# A nanobody against a leucine rich repeat variant

The target, a leucine rich repeat variant from Candidatus Jorgensenbacteria: MSAEELEKLVKDPDEEVRAKVAADGNLSIGQLRQLAQDESALVRCAIPVNENVTPEVLMLLIEDKEWEARWAVANSQNASIEILRKLVNDEVEPVRTSAQEHINYLSKQKRGNRF

The starting nanobody (VHH): EVQLLESGGGLVQAGDSLRLSCAASGRTFELRGMGWFRQAPGKEREFVAAISLRPAITYYADSVKGRFTISRDNAKNTVYLQMNSLKPEDTAIYYCAASFLVIERYLPRPRLYTYWGQGTQVTVSS

A model of the two together, with the target as the first chain:
Amino acid sequence: MSAEELEKLVKDPDEEVRAKVAADGNLSIGQLRQLAQDESALVRCAIPVNENVTPEVLMLLIEDKEWEARWAVANSQNASIEILRKLVNDEVEPVRTSAQEHINYLSKQKRGNRF
Amino acid sequence: EVQLLESGGGLVQAGDSLRLSCAASGRTFELRGMGWFRQAPGKEREFVAAISLRPAITYYADSVKGRFTISRDNAKNTVYLQMNSLKPEDTAIYYCAASFLVIERYLPRPRLYTYWGQGTQVTVSS
């Protein structure tokens, strides 16, 4: 998909089109940052799924008013331990549980990789 | 890319039970939820049930609450739909669906599910 086609989808008036490209698009960090601040909760929840998402972009979502967005951050494969430690104290139980399980997963991988 | 393989459909009588299975394979780590939709002849595809994957949270359409139970076997990446007290109005093609997103108010929307199974027919005769 061309950069021109991606930019059109990022600005599409339909939130479902924007959410699909937020999750699956080969987006620049600028486009990811833009969609992480989208008016639609559906779009913001899709950002943590994106392969190119960074901890910087995920930090925009850790205090999102929609708990499902914070939950998506806790489950993102690109979430840093710093981010996850903030989410283990979240007011919403699924967010706390997902963050703790993710921390446990990363701790096991870190031990295996070192030795 | 995720592939979904459904099984367990069939012809039964009202009051009977059936159990549907949906096995997911491929890039499954990124999945956040799986669920079931159904489509009767001449009707739109409608939401039946969904389950989130970490942690497991279940969601049901009002029409099936108390009769259907969705569950997951994490080790097999398989989701089940136990359908009890079946009625003729439950007759439909049942589709498994999978999503990278779980937002409760969006779960009934078929367009938000990225992957779909081929469907399995459930027929409930009176």
């Amino acid at each position: 998909m061309s950069a021109e086609e991606l930019e059109k989808l990022v600005k599409d008036p339909d939130e479902e089109v924007r959410a699909k490209v937020a999750a699956d698009g080969n987006l620049s960090i600028g486009q990811l940052r833009q969609l992480a601040q989208d008016e639609s909760a559906l779009v913001r929840c899709a950002i943590p799924v994106n392969e190119n998402v960074t901890p910087e972009v995920l930090m925009l979502l850790i205090e999102d008013k929609e708990w499902e967005a914070r939950w998506a951050v806790a489950n993102s494969q690109n979430a840093s331990i710093e981010i996850l430690r903030k989410l283990v104290n979240d007011e919403v139980e699924p967010v706390r549980t997902s963050a703790q399980e993710h921390i446990n997963y990363l701790s096991k991988q870190k031990r295996g990789n070192r030795f | 890319e995720v592939q979904l393989l459904e099984s367990g459909g069939g012809l039964v009588q009202a009051g009977d039970s059936l159990r549907l299975s949906c096995a997911a394979s491929g890039r499954t780590f990124e999945l956040r939820g799986m669920g079931w939709f159904r489509q009767a002849p001449g009707k739109e595809r409608e939401f039946v049930a969904a389950i989130s994957l970490r942690p497991a949270i279940t969601y049901y359409a009002d029409s099936v609450k108390g009769r259907f139970t969705i569950s997951r076997d994490n080790a097999k990446n398989t989701v089940y739909l136990q359908m009890n007290s079946l009625k003729p109005e439950d007759t439909a093609i049942y589709y498994c669906a999978a999503s990278f997103l779980v937002i409760e108010r969006y779960l009934p929307r078929p367009r938000l599910y990225t992957y779909w199974g081929q469907g399995t027919q459930v027929t409930v005769s009176s």

The site is mostly helical. The target offers nonpolar surface at L42, C45, A46 and V49, and again at W71 and P94, along with the acidic residues D14, E15, E16, D24 and E66. The binder's CDR1 meets target N75 and Q77, CDR2 lies against W71 and P94, and CDR3 reaches from W71 across L42 to E15 and E16. Residues are numbered sequentially along each chain, not by an antibody scheme.

Every structure and effect described here rests on a computer prediction, not a measurement. Each trial is made from, and compared with, the running best, which is initially the starting nanobody.

## CDR2 at target W71 and P94

Trial 1 makes the mutation P55L in CDR2, where the proline rests against target W71 and P94. On this prediction, P55L would weaken binding, and it is dropped. The variant cannot be placed reliably on the target, so its contacts are unknown. Proline restricts the backbone, and leucine may fail to hold the loop in the same shape.

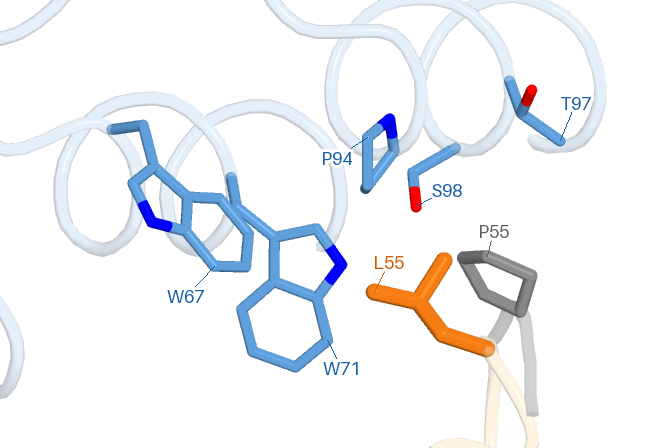
P55L near target W71, P94 and T97, with the old side chain in gray, the new one in orange and target residues in blue. Throughout, dashed lines are the polar contacts of just the one model drawn; the text goes by what most predictions agree on, which may be fewer bonds.

Trial 2 combines P55F with I57Y, replacing both that proline and a CDR2 isoleucine that touches target P94. The variant is predicted to bind less strongly and is set aside. Its pose is uncertain. Two aromatic rings may crowd this surface, but the trial cannot separate their effects.

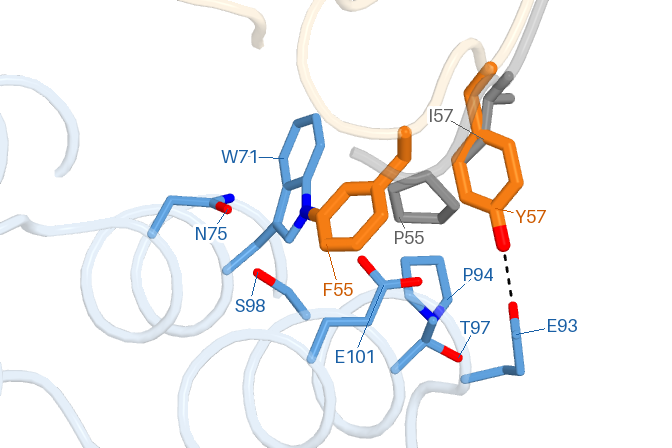
P55F and I57Y near target W71, P94 and T97.

## CDR3 at target E15 and E16

Trial 3 introduces R109E in CDR3, where the arginine forms salt bridges with target E15 and E16. Predicted affinity worsens, so the arginine stays. No dependable complex emerges, but a likely cause is that the mutation removes a favorable charge pairing and brings another carboxylate toward an acidic patch.

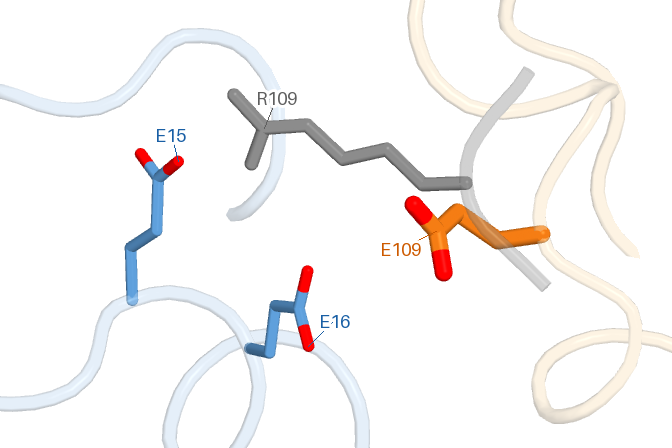
R109E beside target E15 and E16.

Trial 4 pairs R109Y with L112V, exchanging the same salt-bridging arginine and a CDR3 leucine that only grazes target L42. Together the mutations would be expected to weaken binding, and neither is kept. The binder's placement is unresolved. Loss of the positive charge would explain both this result and the previous one, although L112V may contribute.

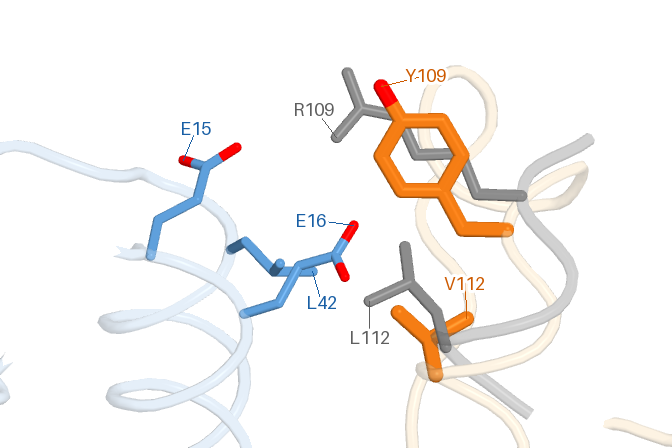
R109Y and L112V near target E15, E16 and L42.

## The loops over target W71 and L42

Trial 5 tries P55Q at the CDR2 proline that lies on target W71 and P94. The P55Q variant is expected to bind less strongly and is discarded. It gives no trustworthy contacts to inspect. Since polar glutamine and nonpolar leucine both lose ground, proline's compact, constrained shape seems to matter more than polarity alone.

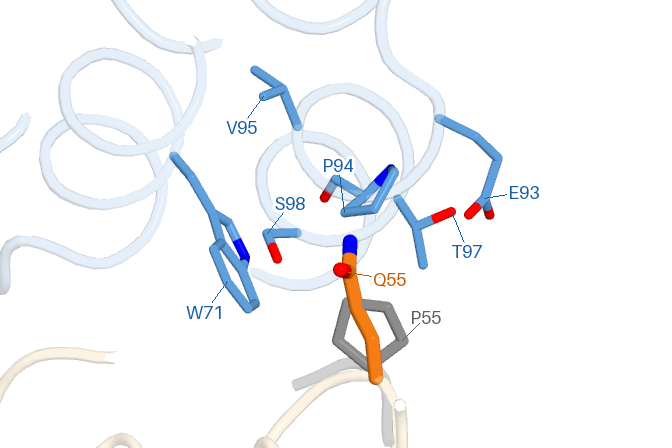
P55Q, laid onto the earlier design's pose, near target W71, P94 and T97.

Trial 6 makes L112M, at the CDR3 leucine that brushes target L42. Computed affinity is about the same, and the running best is unchanged. Methionine finds no lasting partner on the target, which suggests that this position is peripheral.

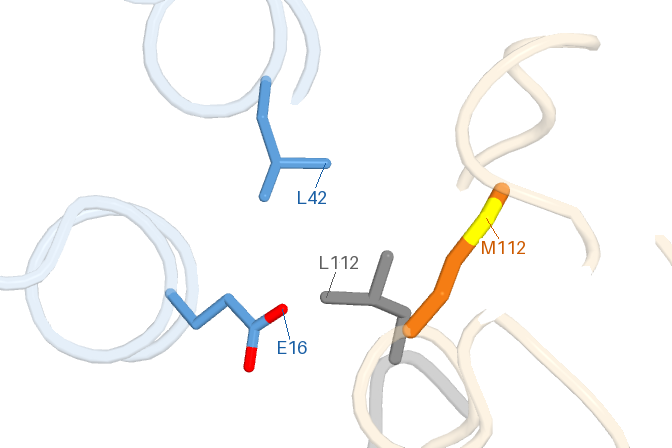
L112M near target E16 and L42.

Trial 7 places V102P in CDR3, where the valine leans on target W71. On this prediction, V102P would make binding weaker, so it is not retained. The bound arrangement is uncertain. Proline removes a backbone NH and limits the available angles, so the constraint that seems useful at binder position 55 may distort this loop.

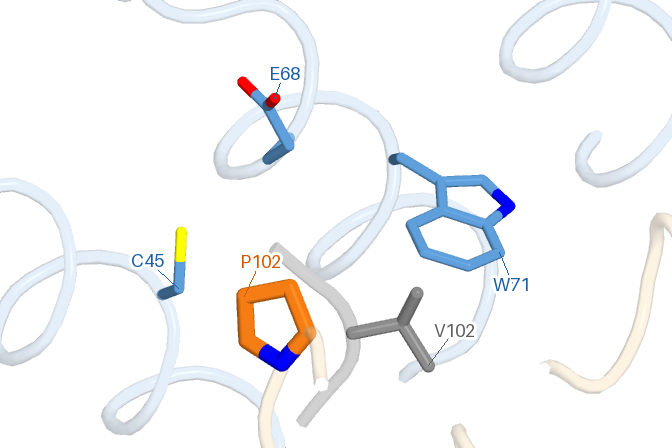
V102P near target C45, E68 and W71.

## The polar margins of the site

Trial 8 combines E30S in CDR1 with F100Q in CDR3. The glutamate only skims target Q77, while the phenylalanine sits against target V49. The variant is predicted to bind far more strongly and becomes the running best, carrying both mutations forward.

Binder Q100 keeps the contact with V49 and adds a hydrogen bond to target D24, whereas S30 has no persistent contact. Elsewhere, binder R54 gains a hydrogen bond to target N75 and binder F29 settles against target R114, although binder R27 also comes near that like charge. The glutamine amide may help by donating a hydrogen bond that phenylalanine cannot, and removing a glutamate may suit an acidic target. Neither mutation is tested alone, so the credit belongs to the pair.

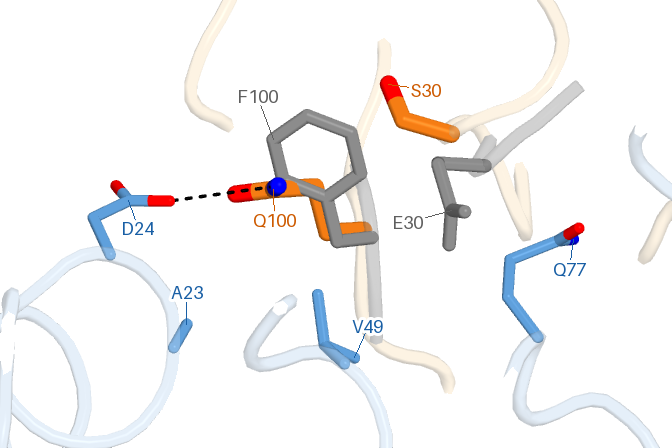
F100Q and E30S with target D24, V49 and Q77.

Trial 9 makes T114D in the binder's CDR3, at a threonine with no consistent target contact. Modelled affinity is roughly maintained, and the mutation is not adopted. The aspartate forms a salt bridge with target K20, and binder R27 is no longer close to target R114. Both changes look favorable, so the contacts do not explain the result. The cost of stripping water from the charges may offset their attraction.

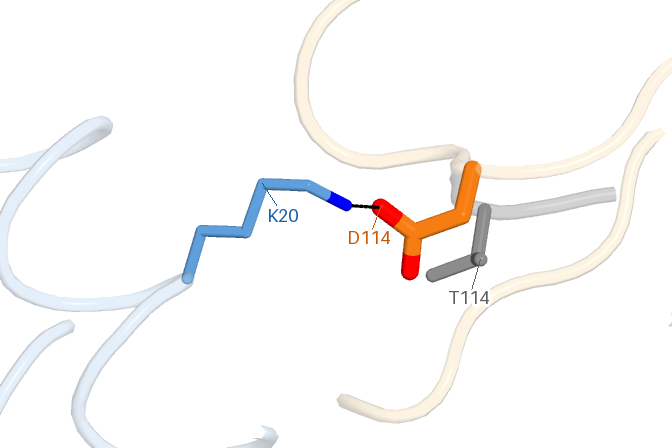
T114D beside target K20.

## Aromatic contacts across the interface

Trial 10 introduces Y106R in CDR3. The tyrosine hydrogen-bonds to target E15 and lies against both E15 and L42. On this prediction, Y106R would make binding far weaker, and the tyrosine stays. No reliable pose is found. Arginine might seem a natural partner for E15, but it probably cannot replace a ring that covers nonpolar surface while positioning a hydrogen bond.

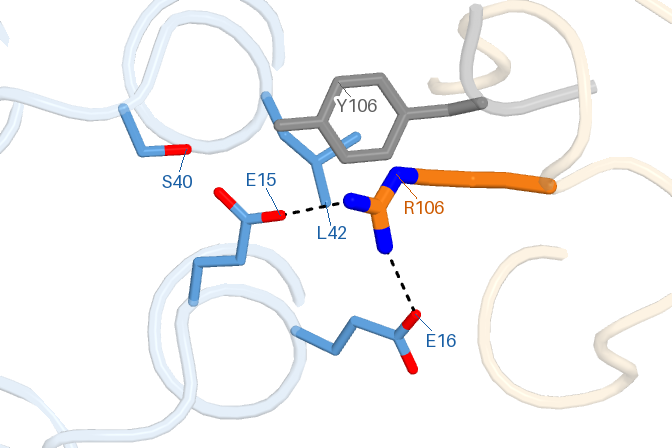
Y106R among target E15, E16, S40 and L42.

Trial 11 makes V102R, at the CDR3 valine in contact with target W71. The V102R variant is predicted to bind much less strongly and is dropped. Its contacts cannot be assigned. Although arginine can stack on tryptophan, here it may bring a charge into a sheltered spot with nothing to compensate it.

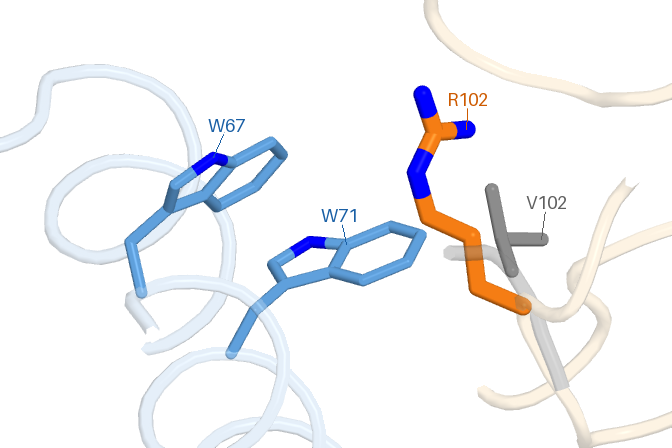
V102R near target W67 and W71.

Trial 12 tests P55F alone. In the running best, this CDR2 proline touches target T97 as well as W71 and P94. Predicted affinity falls steeply, so the proline remains. The variant has no well-defined placement, but in this background phenylalanine is unfavorable even without I57Y. As with leucine and glutamine, a larger side chain on a freer backbone may spoil a close fit.

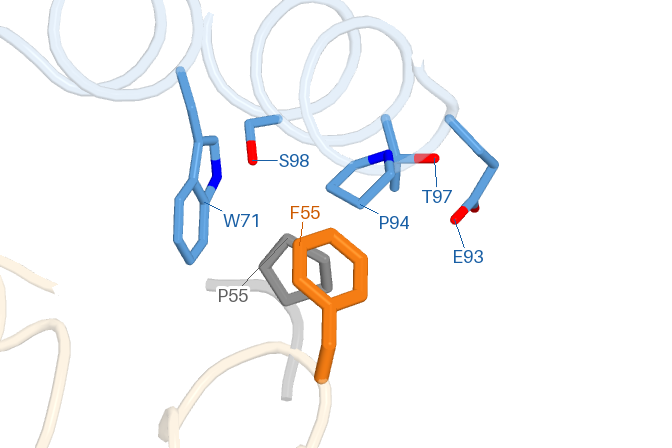
P55F near target W71, P94, T97 and S98.

Trial 13 makes V102F, again replacing the CDR3 valine that rests on target W71. On this prediction, V102F would strengthen binding, and it joins the running best. Phenylalanine keeps the same partner, so the gain probably comes from broader contact with the tryptophan ring. Unlike arginine it carries no charge, and unlike proline it leaves the backbone chemistry intact.

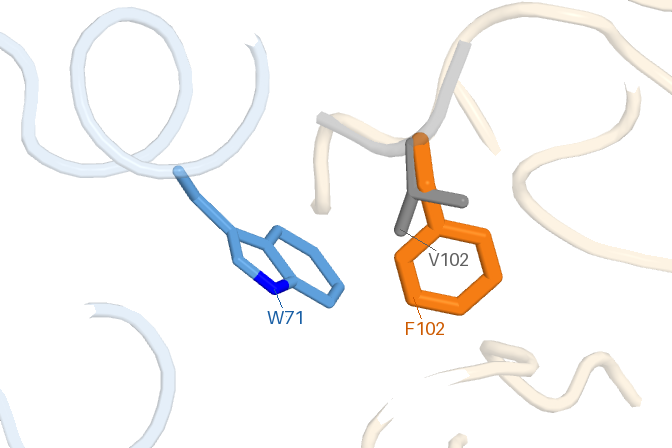
V102F beside target W71.

## CDR3 from target A46 to E15

Trial 14 introduces L101V in CDR3, where the leucine now contacts target L42 and A46. The L101V variant is expected to bind more strongly and becomes the running best. Valine touches target C45 as well as L42 and A46. Binder I103 gains contact with target A41, and the backbone of binder R54 forms a hydrogen bond to target N75, while binder R32 loses its hydrogen bond to the N75 backbone. The shorter side chain may let the loop sit more snugly on the helix.

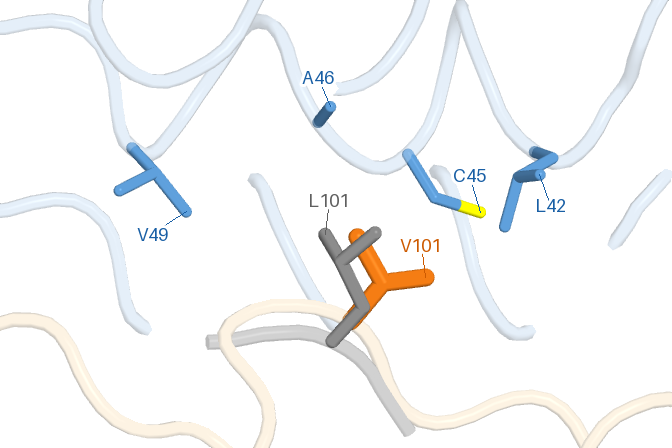
L101V among target L42, C45, A46 and V49.

Trial 15 tests R109Y alone, at the CDR3 arginine whose salt bridge is now with target E15. Computed affinity worsens, and the arginine is kept. Tyrosine makes no stable contact with the target. Binder Y106 also loses its packing against target E15, and binder F29 its packing against target Q77, though binder R32 gains contact with target V49. As in the earlier trials at this position, the missing positive charge is a plausible cause, and the salt bridge may also steady its neighbors.

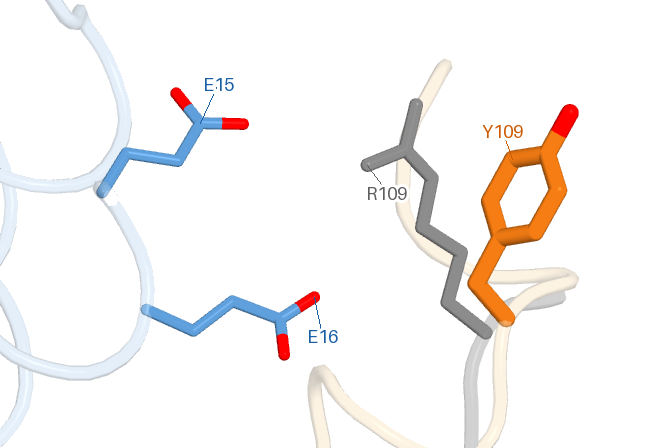
R109Y beside target E15 and E16.

## The interface as a whole

The best design carries E30S, F100Q, L101V and V102F. Its interface is modelled with confidence, and it is predicted to bind far more strongly than the starting nanobody.

Its sequence: EVQLLESGGGLVQAGDSLRLSCAASGRTFSLRGMGWFRQAPGKEREFVAAISLRPAITYYADSVKGRFTISRDNAKNTVYLQMNSLKPEDTAIYYCAASQVFIERYLPRPRLYTYWGQGTQVTVSS

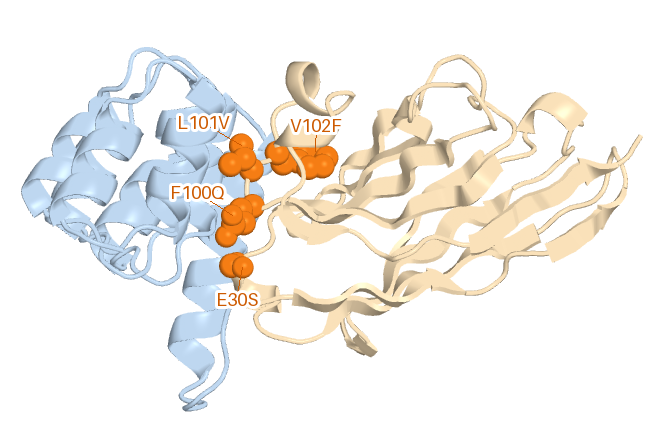
The final complex, with the target in pale blue, the binder in pale orange and the side chains that differ from the start as orange spheres.

The predictions favor a binder whose CDR3 has a closely fitted nonpolar center: a small branched valine at 101 against target L42, C45 and A46, and an aromatic phenylalanine at 102 against target W71. They also favor keeping proline at binder position 55, on target W71 and P94, and tyrosine at 106, on target E15 and L42. Glutamine at 100, hydrogen-bonded to target D24, is favored together with serine at 30.

At the target's acidic patches the predictions favor positive charge, most clearly binder R109 facing target E15. Binder R105 pairs with target E66, and binder R111 with target D14 and E16, though neither arginine is tested. L112M and T114D make little predicted difference. The changes to avoid are leucine, glutamine or phenylalanine at binder position 55, proline or arginine at 102, arginine at 106, and an acidic or aromatic replacement for R109.